Single replacements in a nanobody directed against serine acetyltransferase

The target was serine acetyltransferase from Eubacteriales, possibly a single domain of it: MNLYKAGKNLSVYQGVTIGNKGNGSRSEITPTIGDNVSICANATVIGGIKIGNNVVIGAGSVVTKDVPDNCVAYGNPAVLKKR

The starting nanobody, numbered sequentially along its chain, was: QVQLQESGGGLVQAGGSLRLSCAASGRTSSIFEMGWFRQAPGKEREFVAAILWSDGLTNYADSVKGRFTISRDNAKNTVYLQMNSLKPEDTAVYYCAAFVVLSTGGLPEYWGQGTQVTVSS

Here is the predicted structure of the unmutated complex.
Amino acid sequence: MNLYKAGKNLSVYQGVTIGNKGNGSRSEITPTIGDNVSICANATVIGGIKIGNNVVIGAGSVVTKDVPDNCVAYGNPAVLKKR
Amino acid sequence: QVQLQESGGGLVQAGGSLRLSCAASGRTSSIFEMGWFRQAPGKEREFVAAILWSDGLTNYADSVKGRFTISRDNAKNTVYLQMNSLKPEDTAVYYCAAFVVLSTGGLPEYWGQGTQVTVSS
């Protein structure tokens, strides 16, 4: 995984948590994120999951599973809808 | 740019209800999502509820599920937060937010000035 390799036009907004699931020891693998992804305020994205291209993660949403291309992930737990 | 104006805050007894309103003005045609956040003294701002503008899909923080309802009036570019069964723990400044998603990325966010909600025991 690495966020760095996967995408262009990543936007991460205030209060977002990515990949932080540990108890204060070594960090878990963080998500792999594609192109054109926006992660809205106070959303949480946890684990070594894959987030595809053209994805929006809605404000306050909690994402713990892969998000396919061209989806909005919304809610806690997040549900998927096609963009 | 988008301007947001909250209203409806106030003092209420535990178990009571309040309804907040937030009207959006300006360049509102690109709003993707609107929602409510709150900040109690000495705490970080936390998510409360949000609604997708296109189809009305909602999202709630666990602490408010079943007690708060977010809704929208597209014609007025307004969202509402109906708050029932209020608890002292709900005391905070409540902020309206609007999120505009550009087709190529980026998520400009706009915030209101906040409205105080105080729930007394």
């Amino acid at each position: 995984m690495n966020l760095y390799k996967a995408g262009k036009n990543l936007s991460v907004y205030q209060g977002v948590t990515i990949g932080n699931k540990g108890n204060g020891s070594r960090s878990e693998i963080t998500p792999t994120i594609g192109d054109n992804v926006s992660i809205c305020a106070n959303a949480t994205v946890i684990g070594g999951i894959k987030i595809g291209n053209n994805v929006v993660i809605g404000a306050g949403s909690v994402v713990t599973k892969d998000v396919p291309d061209n989806c909005v992930a919304y809610g806690n737990p997040a549900v998927l809808k096609k963009r | 740019q988008v301007q947001l104006q909250e209203s409806g805050g106030g003092l209420v007894q535990a178990g009571g209800s309040l309804r907040l309103s937030c009207a959006a003005s300006g360049r509102t045609s690109s709003i993707f999502e609107m929602g409510w956040f709150r900040q109690a003294p000495g705490k970080e701002r936390e998510f409360v509820a949000a609604i997708l503008w296109s189809d009305g899909l909602t999202n709630y923080a666990d602490s408010v599920k079943g007690r708060f309802t977010i809704s929208r009036d597209n014609a007025k570019n307004t969202v509402y937060l109906q708050m029932n069964s209020l608890k002292p723990e709900d005391t905070a400044v409540y902020y309206c937010a609007a999120f505009v998603v550009l087709s190529t990325g980026g998520l400009p966010e706009y915030w209101g000035q906040g409205t105080q909600v105080t729930v007394s025991s």

All structures and binding effects described here were computed rather than measured.

With G105F, the starting design was predicted to be outperformed as a binder. In CDR3, G105 had only grazed target N9, S11 and S38, whereas the phenylalanine rested against N9. Binder L57 also gained contact with target K81, and binder L107 traded its packing against target Y13 for V56. The ring probably covered surface that glycine, lacking a side chain, had left open. G105F was carried forward.

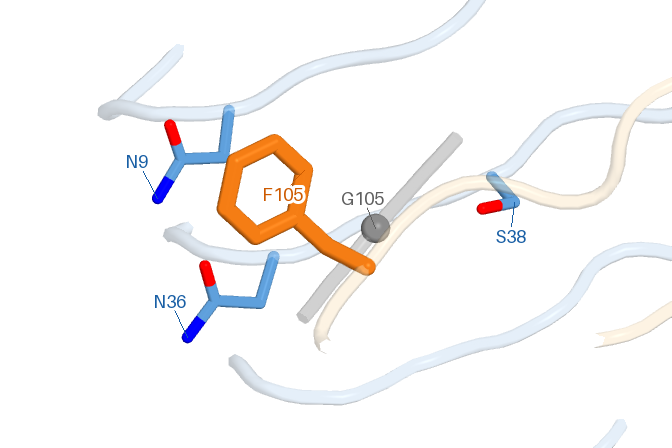
G105F beside target N9, N36 and S38, with the old side chain in gray, the new one in orange and target residues in blue. Each close-up shows one of several predicted models, with close polar atoms joined by dashes; the text follows the consensus of the predictions, so the two can differ.

For N59S, the takeaway was that predicted binding deteriorated sharply. N59, in CDR2, had hydrogen-bonded to the backbone of target A59 and G60 and lain against Y74 and G75. The serine variant could not be placed reliably on the target, perhaps because its shorter side chain could not reach that backbone.

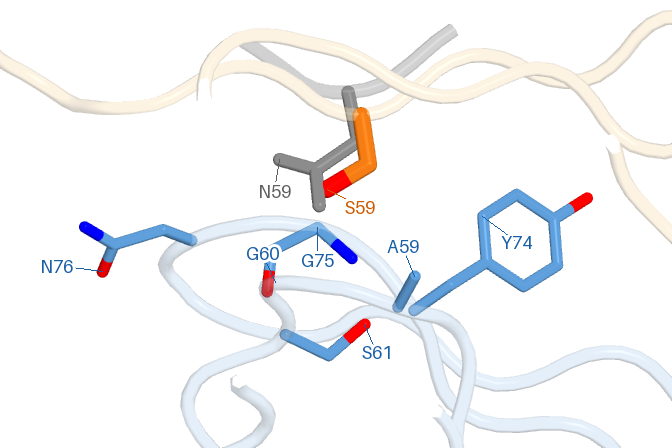
N59S near target A59, G60, Y74 and G75.

The I51P variant was predicted to be a much weaker binder than the best design so far. The backbone of I51, in CDR2, had formed a hydrogen bond with target Y74, and no dependable complex emerged with proline. Proline lacks an amide hydrogen and restricts backbone geometry, either of which could have disrupted this part of the binder.

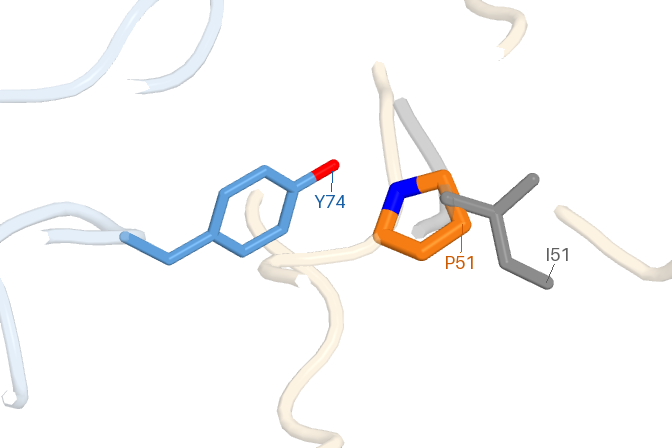
I51P laid onto the earlier design's pose, beside target Y74.

Relative to the best design so far, N59T seemed in the model to strongly disfavor complex formation. Its binding mode was uncertain. Like serine, threonine offers a short hydroxyl side chain, which probably could not reproduce the asparagine amide's hydrogen bonds to the backbone of target A59 and G60.

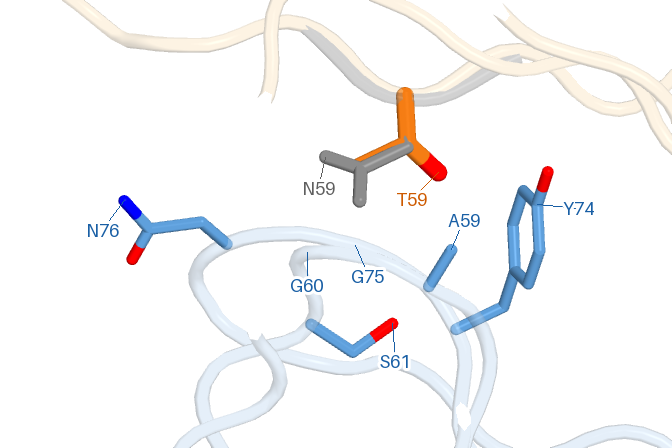
N59T laid onto the earlier design's pose, near target A59, G60, Y74 and G75.

The P108Y variant, modelled in complex with the target, was seemingly a weaker binder. Both proline and tyrosine at this CDR3 position only brushed target Y13. Binder E109 lost its hydrogen bond and packing with target Q14, and binder L57 lost K81, although binder E33 and L107 gained contact with target G58 and Y13, respectively. Proline may have helped by holding the loop in shape.

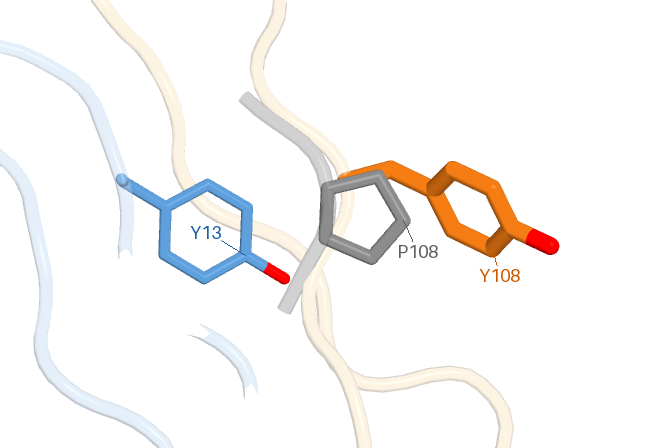
P108Y beside target Y13.

Once F99Y was introduced, the best design so far was predicted to be surpassed. F99, in CDR3, had lain against target C40, A41 and A59. The tyrosine contacted Y13 and C40 and hydrogen-bonded to the backbone of A41. Its hydroxyl plausibly added a polar anchor while the ring preserved packing. The gain came despite the loss of hydrogen bonds from binder K65 and E109 to target N76 and Q14, respectively, and of binder L107's contact with C40. F99Y was carried forward alongside G105F.

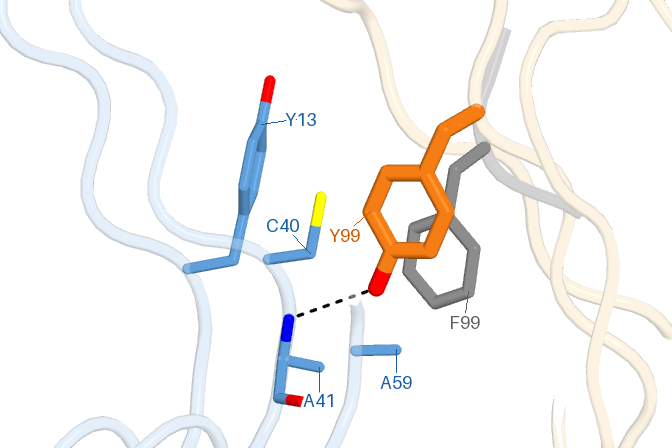
F99Y among target Y13, C40, A41 and A59.

The upshot of N59D was a steep decline in predicted binding, with no trustworthy model of the complex. Aspartate is close to asparagine in shape, but it is charged and its side chain cannot donate hydrogen bonds. Together with serine and threonine, it suggested that the backbone of target A59 and G60 called for both the reach and the neutral amide of asparagine.

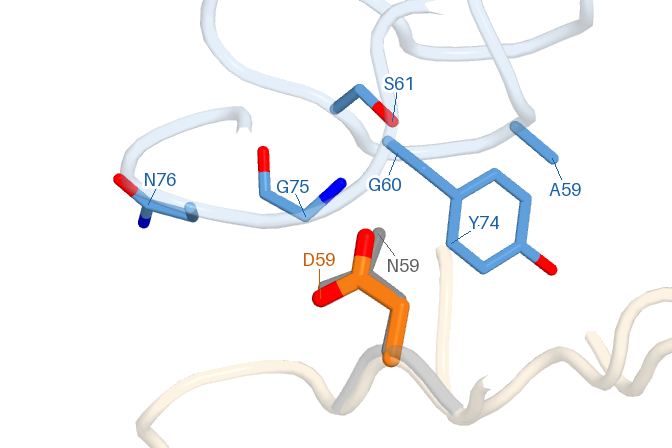
N59D laid onto the earlier design's pose, near target A59, G60, Y74 and G75.

The L107Q variant was expected to bind far more weakly than the best design so far. L107, in CDR3, had made a backbone hydrogen bond to target Y13 while its side chain sat against S38 and V56. The glutamine variant found no convincing position on the target. A polar amide was presumably a poor substitute for leucine next to the nonpolar V56.

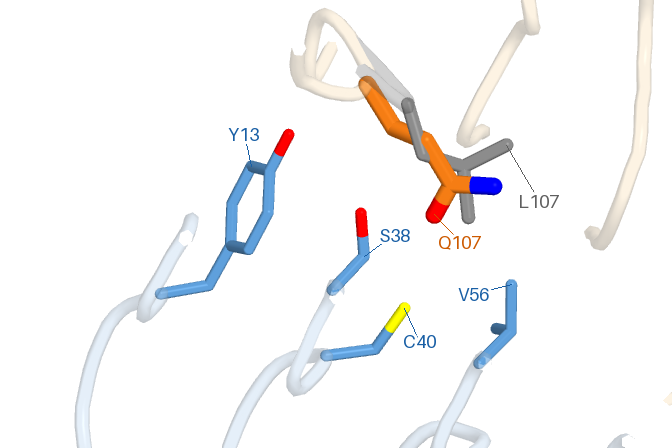
L107Q among target Y13, S38, C40 and V56.

Compared with the best design so far, E33T appeared to make predicted complex formation much less favorable. E33, in CDR1, had hydrogen-bonded to target Y74 and the backbone of A59, and had packed against both residues. The threonine variant's placement was unresolved, and its side chain was probably too short to bridge these partners.

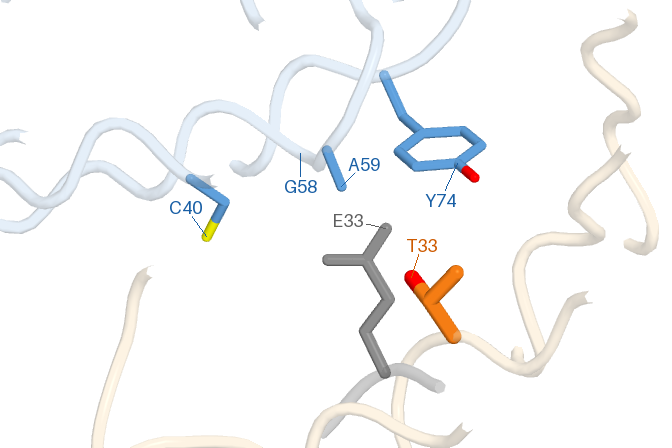
E33T near target G58, A59 and Y74.

Modelled with the target, the T58S variant was seemingly no different as a binder. Both side chains at this CDR2 position made only marginal contact with target Y74, so the methyl group of threonine apparently contributed little. The replacement was not carried forward.

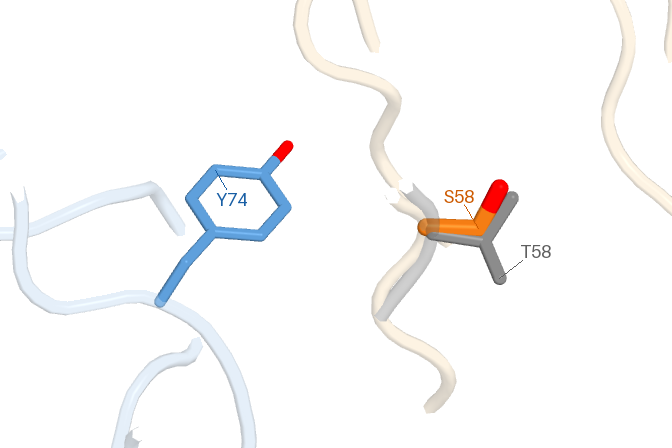
T58S beside target Y74.

Against E33K, the best design so far was predicted to remain the better binder by a wide margin. No reliable complex was obtained. Lysine has ample length, but it reverses the charge and cannot accept hydrogen bonds as a carboxylate does. Length alone therefore seemed insufficient to engage target A59 and Y74.

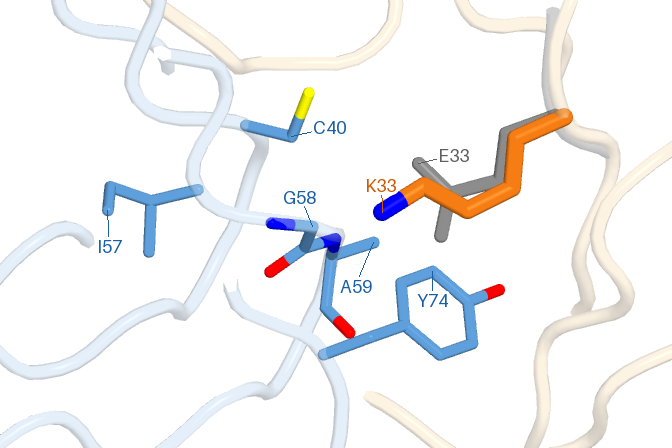
E33K laid onto the earlier design's pose, near target G58, A59 and Y74.

For L52F, the result was that computed binding fell off severely. L52, in CDR2, had formed a backbone hydrogen bond with target Y74 and nestled against Y74 and K81. The phenylalanine variant could not be positioned with confidence. Although still hydrophobic, the rigid ring may have been too bulky for this space.

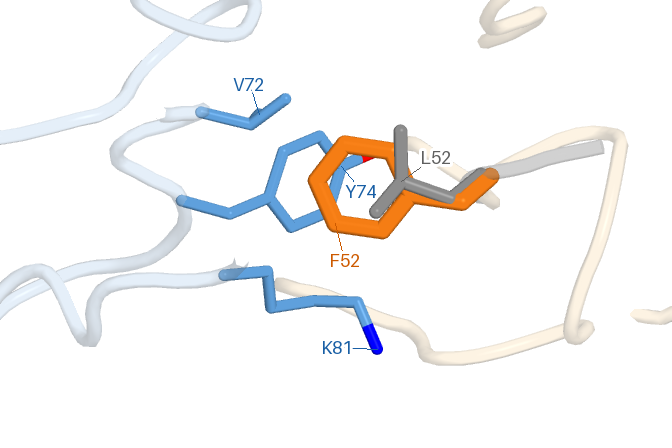
L52F laid onto the earlier design's pose, near target V72, Y74 and K81.

The L107Y variant was predicted to be a far weaker binder than the best design so far. Yet the tyrosine kept the backbone hydrogen bond to target Y13 and the contacts with S38 and V56, and it added a hydrogen bond to R83. Binder S54 gained a hydrogen bond to target K81, while binder L57 lost contact with that lysine. These contacts did not explain so large a decline.

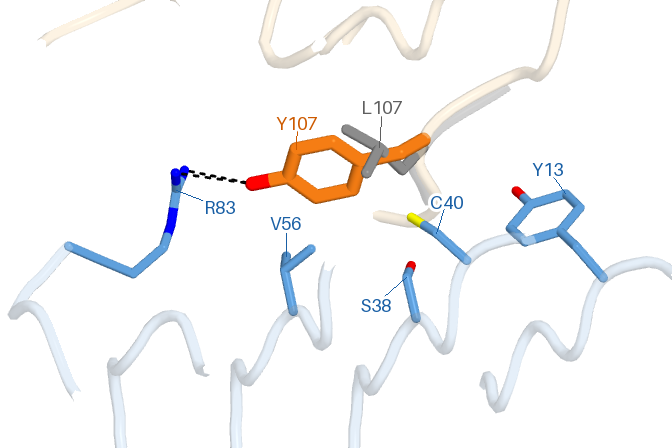
L107Y among target Y13, S38, V56 and R83.

Relative to the best design so far, L52Y seemed to heavily disfavor the modelled complex, and its binding mode remained undetermined. The outcome echoed that of phenylalanine, consistent with an aromatic ring fitting poorly beside target Y74 and K81, with or without a hydroxyl.

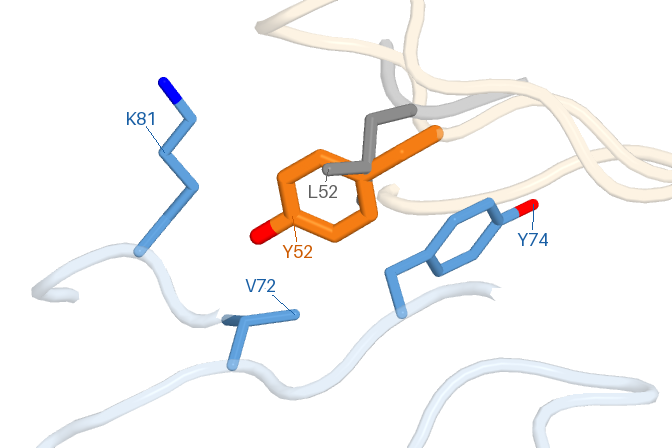
L52Y near target V72, Y74 and K81.

The Y99L variant, modelled on the target, was seemingly a much weaker binder. Leucine still touched target Y13 and C40 but lost the hydrogen bond to the backbone of A41. Binder E33, F105 and L107 also lost packing against target A59, N9 and S38, respectively, while binder S54 gained a hydrogen bond to K81. The earlier phenylalanine had also lacked the bond to A41, so the ring itself probably mattered too, perhaps by supporting neighboring contacts.

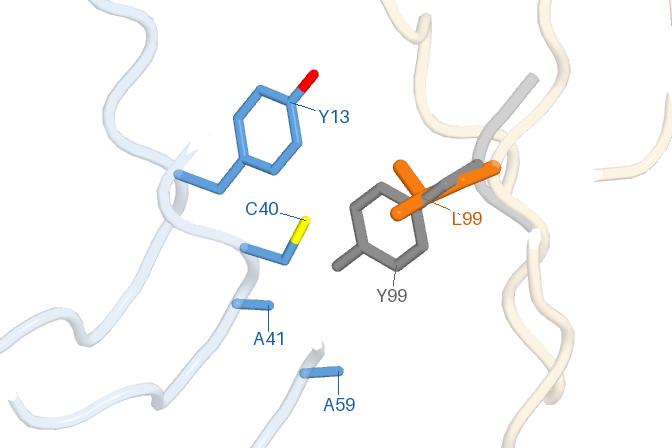
Y99L among target Y13, C40, A41 and A59.

Set against L52M, the best design so far stayed the better binder in the prediction. Methionine kept the backbone hydrogen bond and packing with target Y74 but contacted V72 instead of K81, and binder R45 lost its hydrogen bond to target Q14. The decline was milder than with the aromatic residues, suggesting that a flexible chain could be accommodated, though less well than branched leucine.

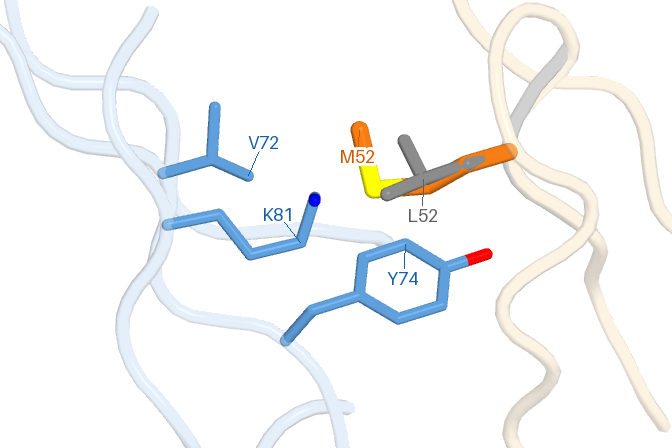
L52M near target V72, Y74 and K81.

The takeaway for F32V was that predicted binding deteriorated. F32, in CDR1, had covered target V56 and V72, whereas valine made no lasting contact with the target. Binder R45 also lost its hydrogen bonds to target Q14 and N42, although binder E33 gained contact with G58. The smaller side chain probably left the hydrophobic patch uncovered.

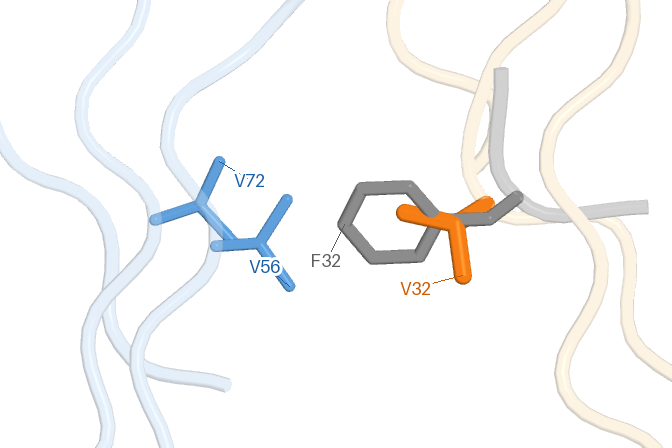
F32V beside target V56 and V72.

The F32T variant was computed to be a much weaker binder than the best design so far, and it gave no credible bound arrangement. Threonine is about the size of valine but polar, so it probably lacked both the reach and the hydrophobic character suited to target V56 and V72.

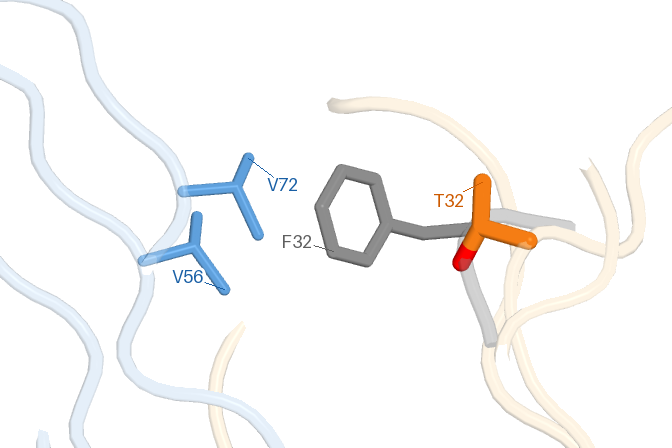
F32T beside target V56 and V72.

The best design overall combined G105F and F99Y. It had a confidently modelled interface and was predicted to bind far better than the starting design. Its sequence was: QVQLQESGGGLVQAGGSLRLSCAASGRTSSIFEMGWFRQAPGKEREFVAAILWSDGLTNYADSVKGRFTISRDNAKNTVYLQMNSLKPEDTAVYYCAAYVVLSTFGLPEYWGQGTQVTVSS

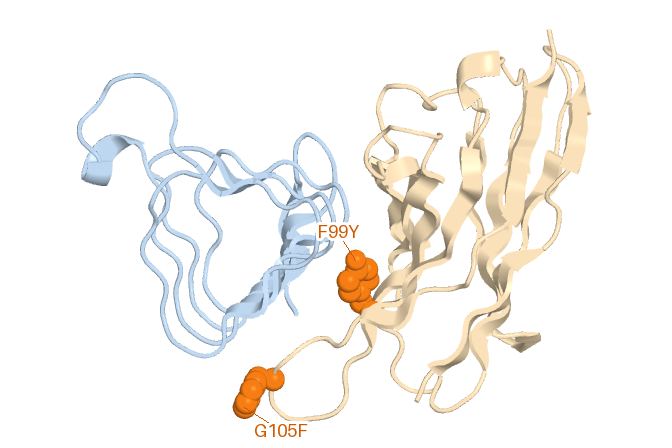
The whole final complex, with the target in pale blue, the binder in pale orange and the side chains from G105F and F99Y as orange spheres.

For this target, the predictions favored a binder that combined close packing with hydrogen bonds to the target backbone. In CDR1, they favored a large hydrophobic residue, F32, over target V56 and V72, and the carboxylate of E33 at target A59 and Y74. In CDR2, they favored the amide of N59 at the backbone of target A59 and G60, leucine at 52 against target Y74 and K81, and I51 with its backbone bond to Y74 intact. In CDR3, they favored tyrosine at 99, bonded to the backbone of target A41, phenylalanine at 105 against target N9 and N36, and leucine at 107 against target S38 and V56. Binder F37, R45, F47, L57 and E109 also contacted the target, and binder D55 formed a salt bridge with target K81, but these positions were not varied.

The predictions argued against small residues at binder position 32, threonine or lysine at 33, proline at 51, aromatic rings or methionine at 52, and serine, threonine or aspartate at 59. They also disfavored leucine at 99, glutamine or tyrosine at 107, and tyrosine in place of P108. Position 58 tolerated serine. Added bulk was favored at 105, where glycine had scarcely reached the target, but not at 52 or 107, where leucine already sat against it.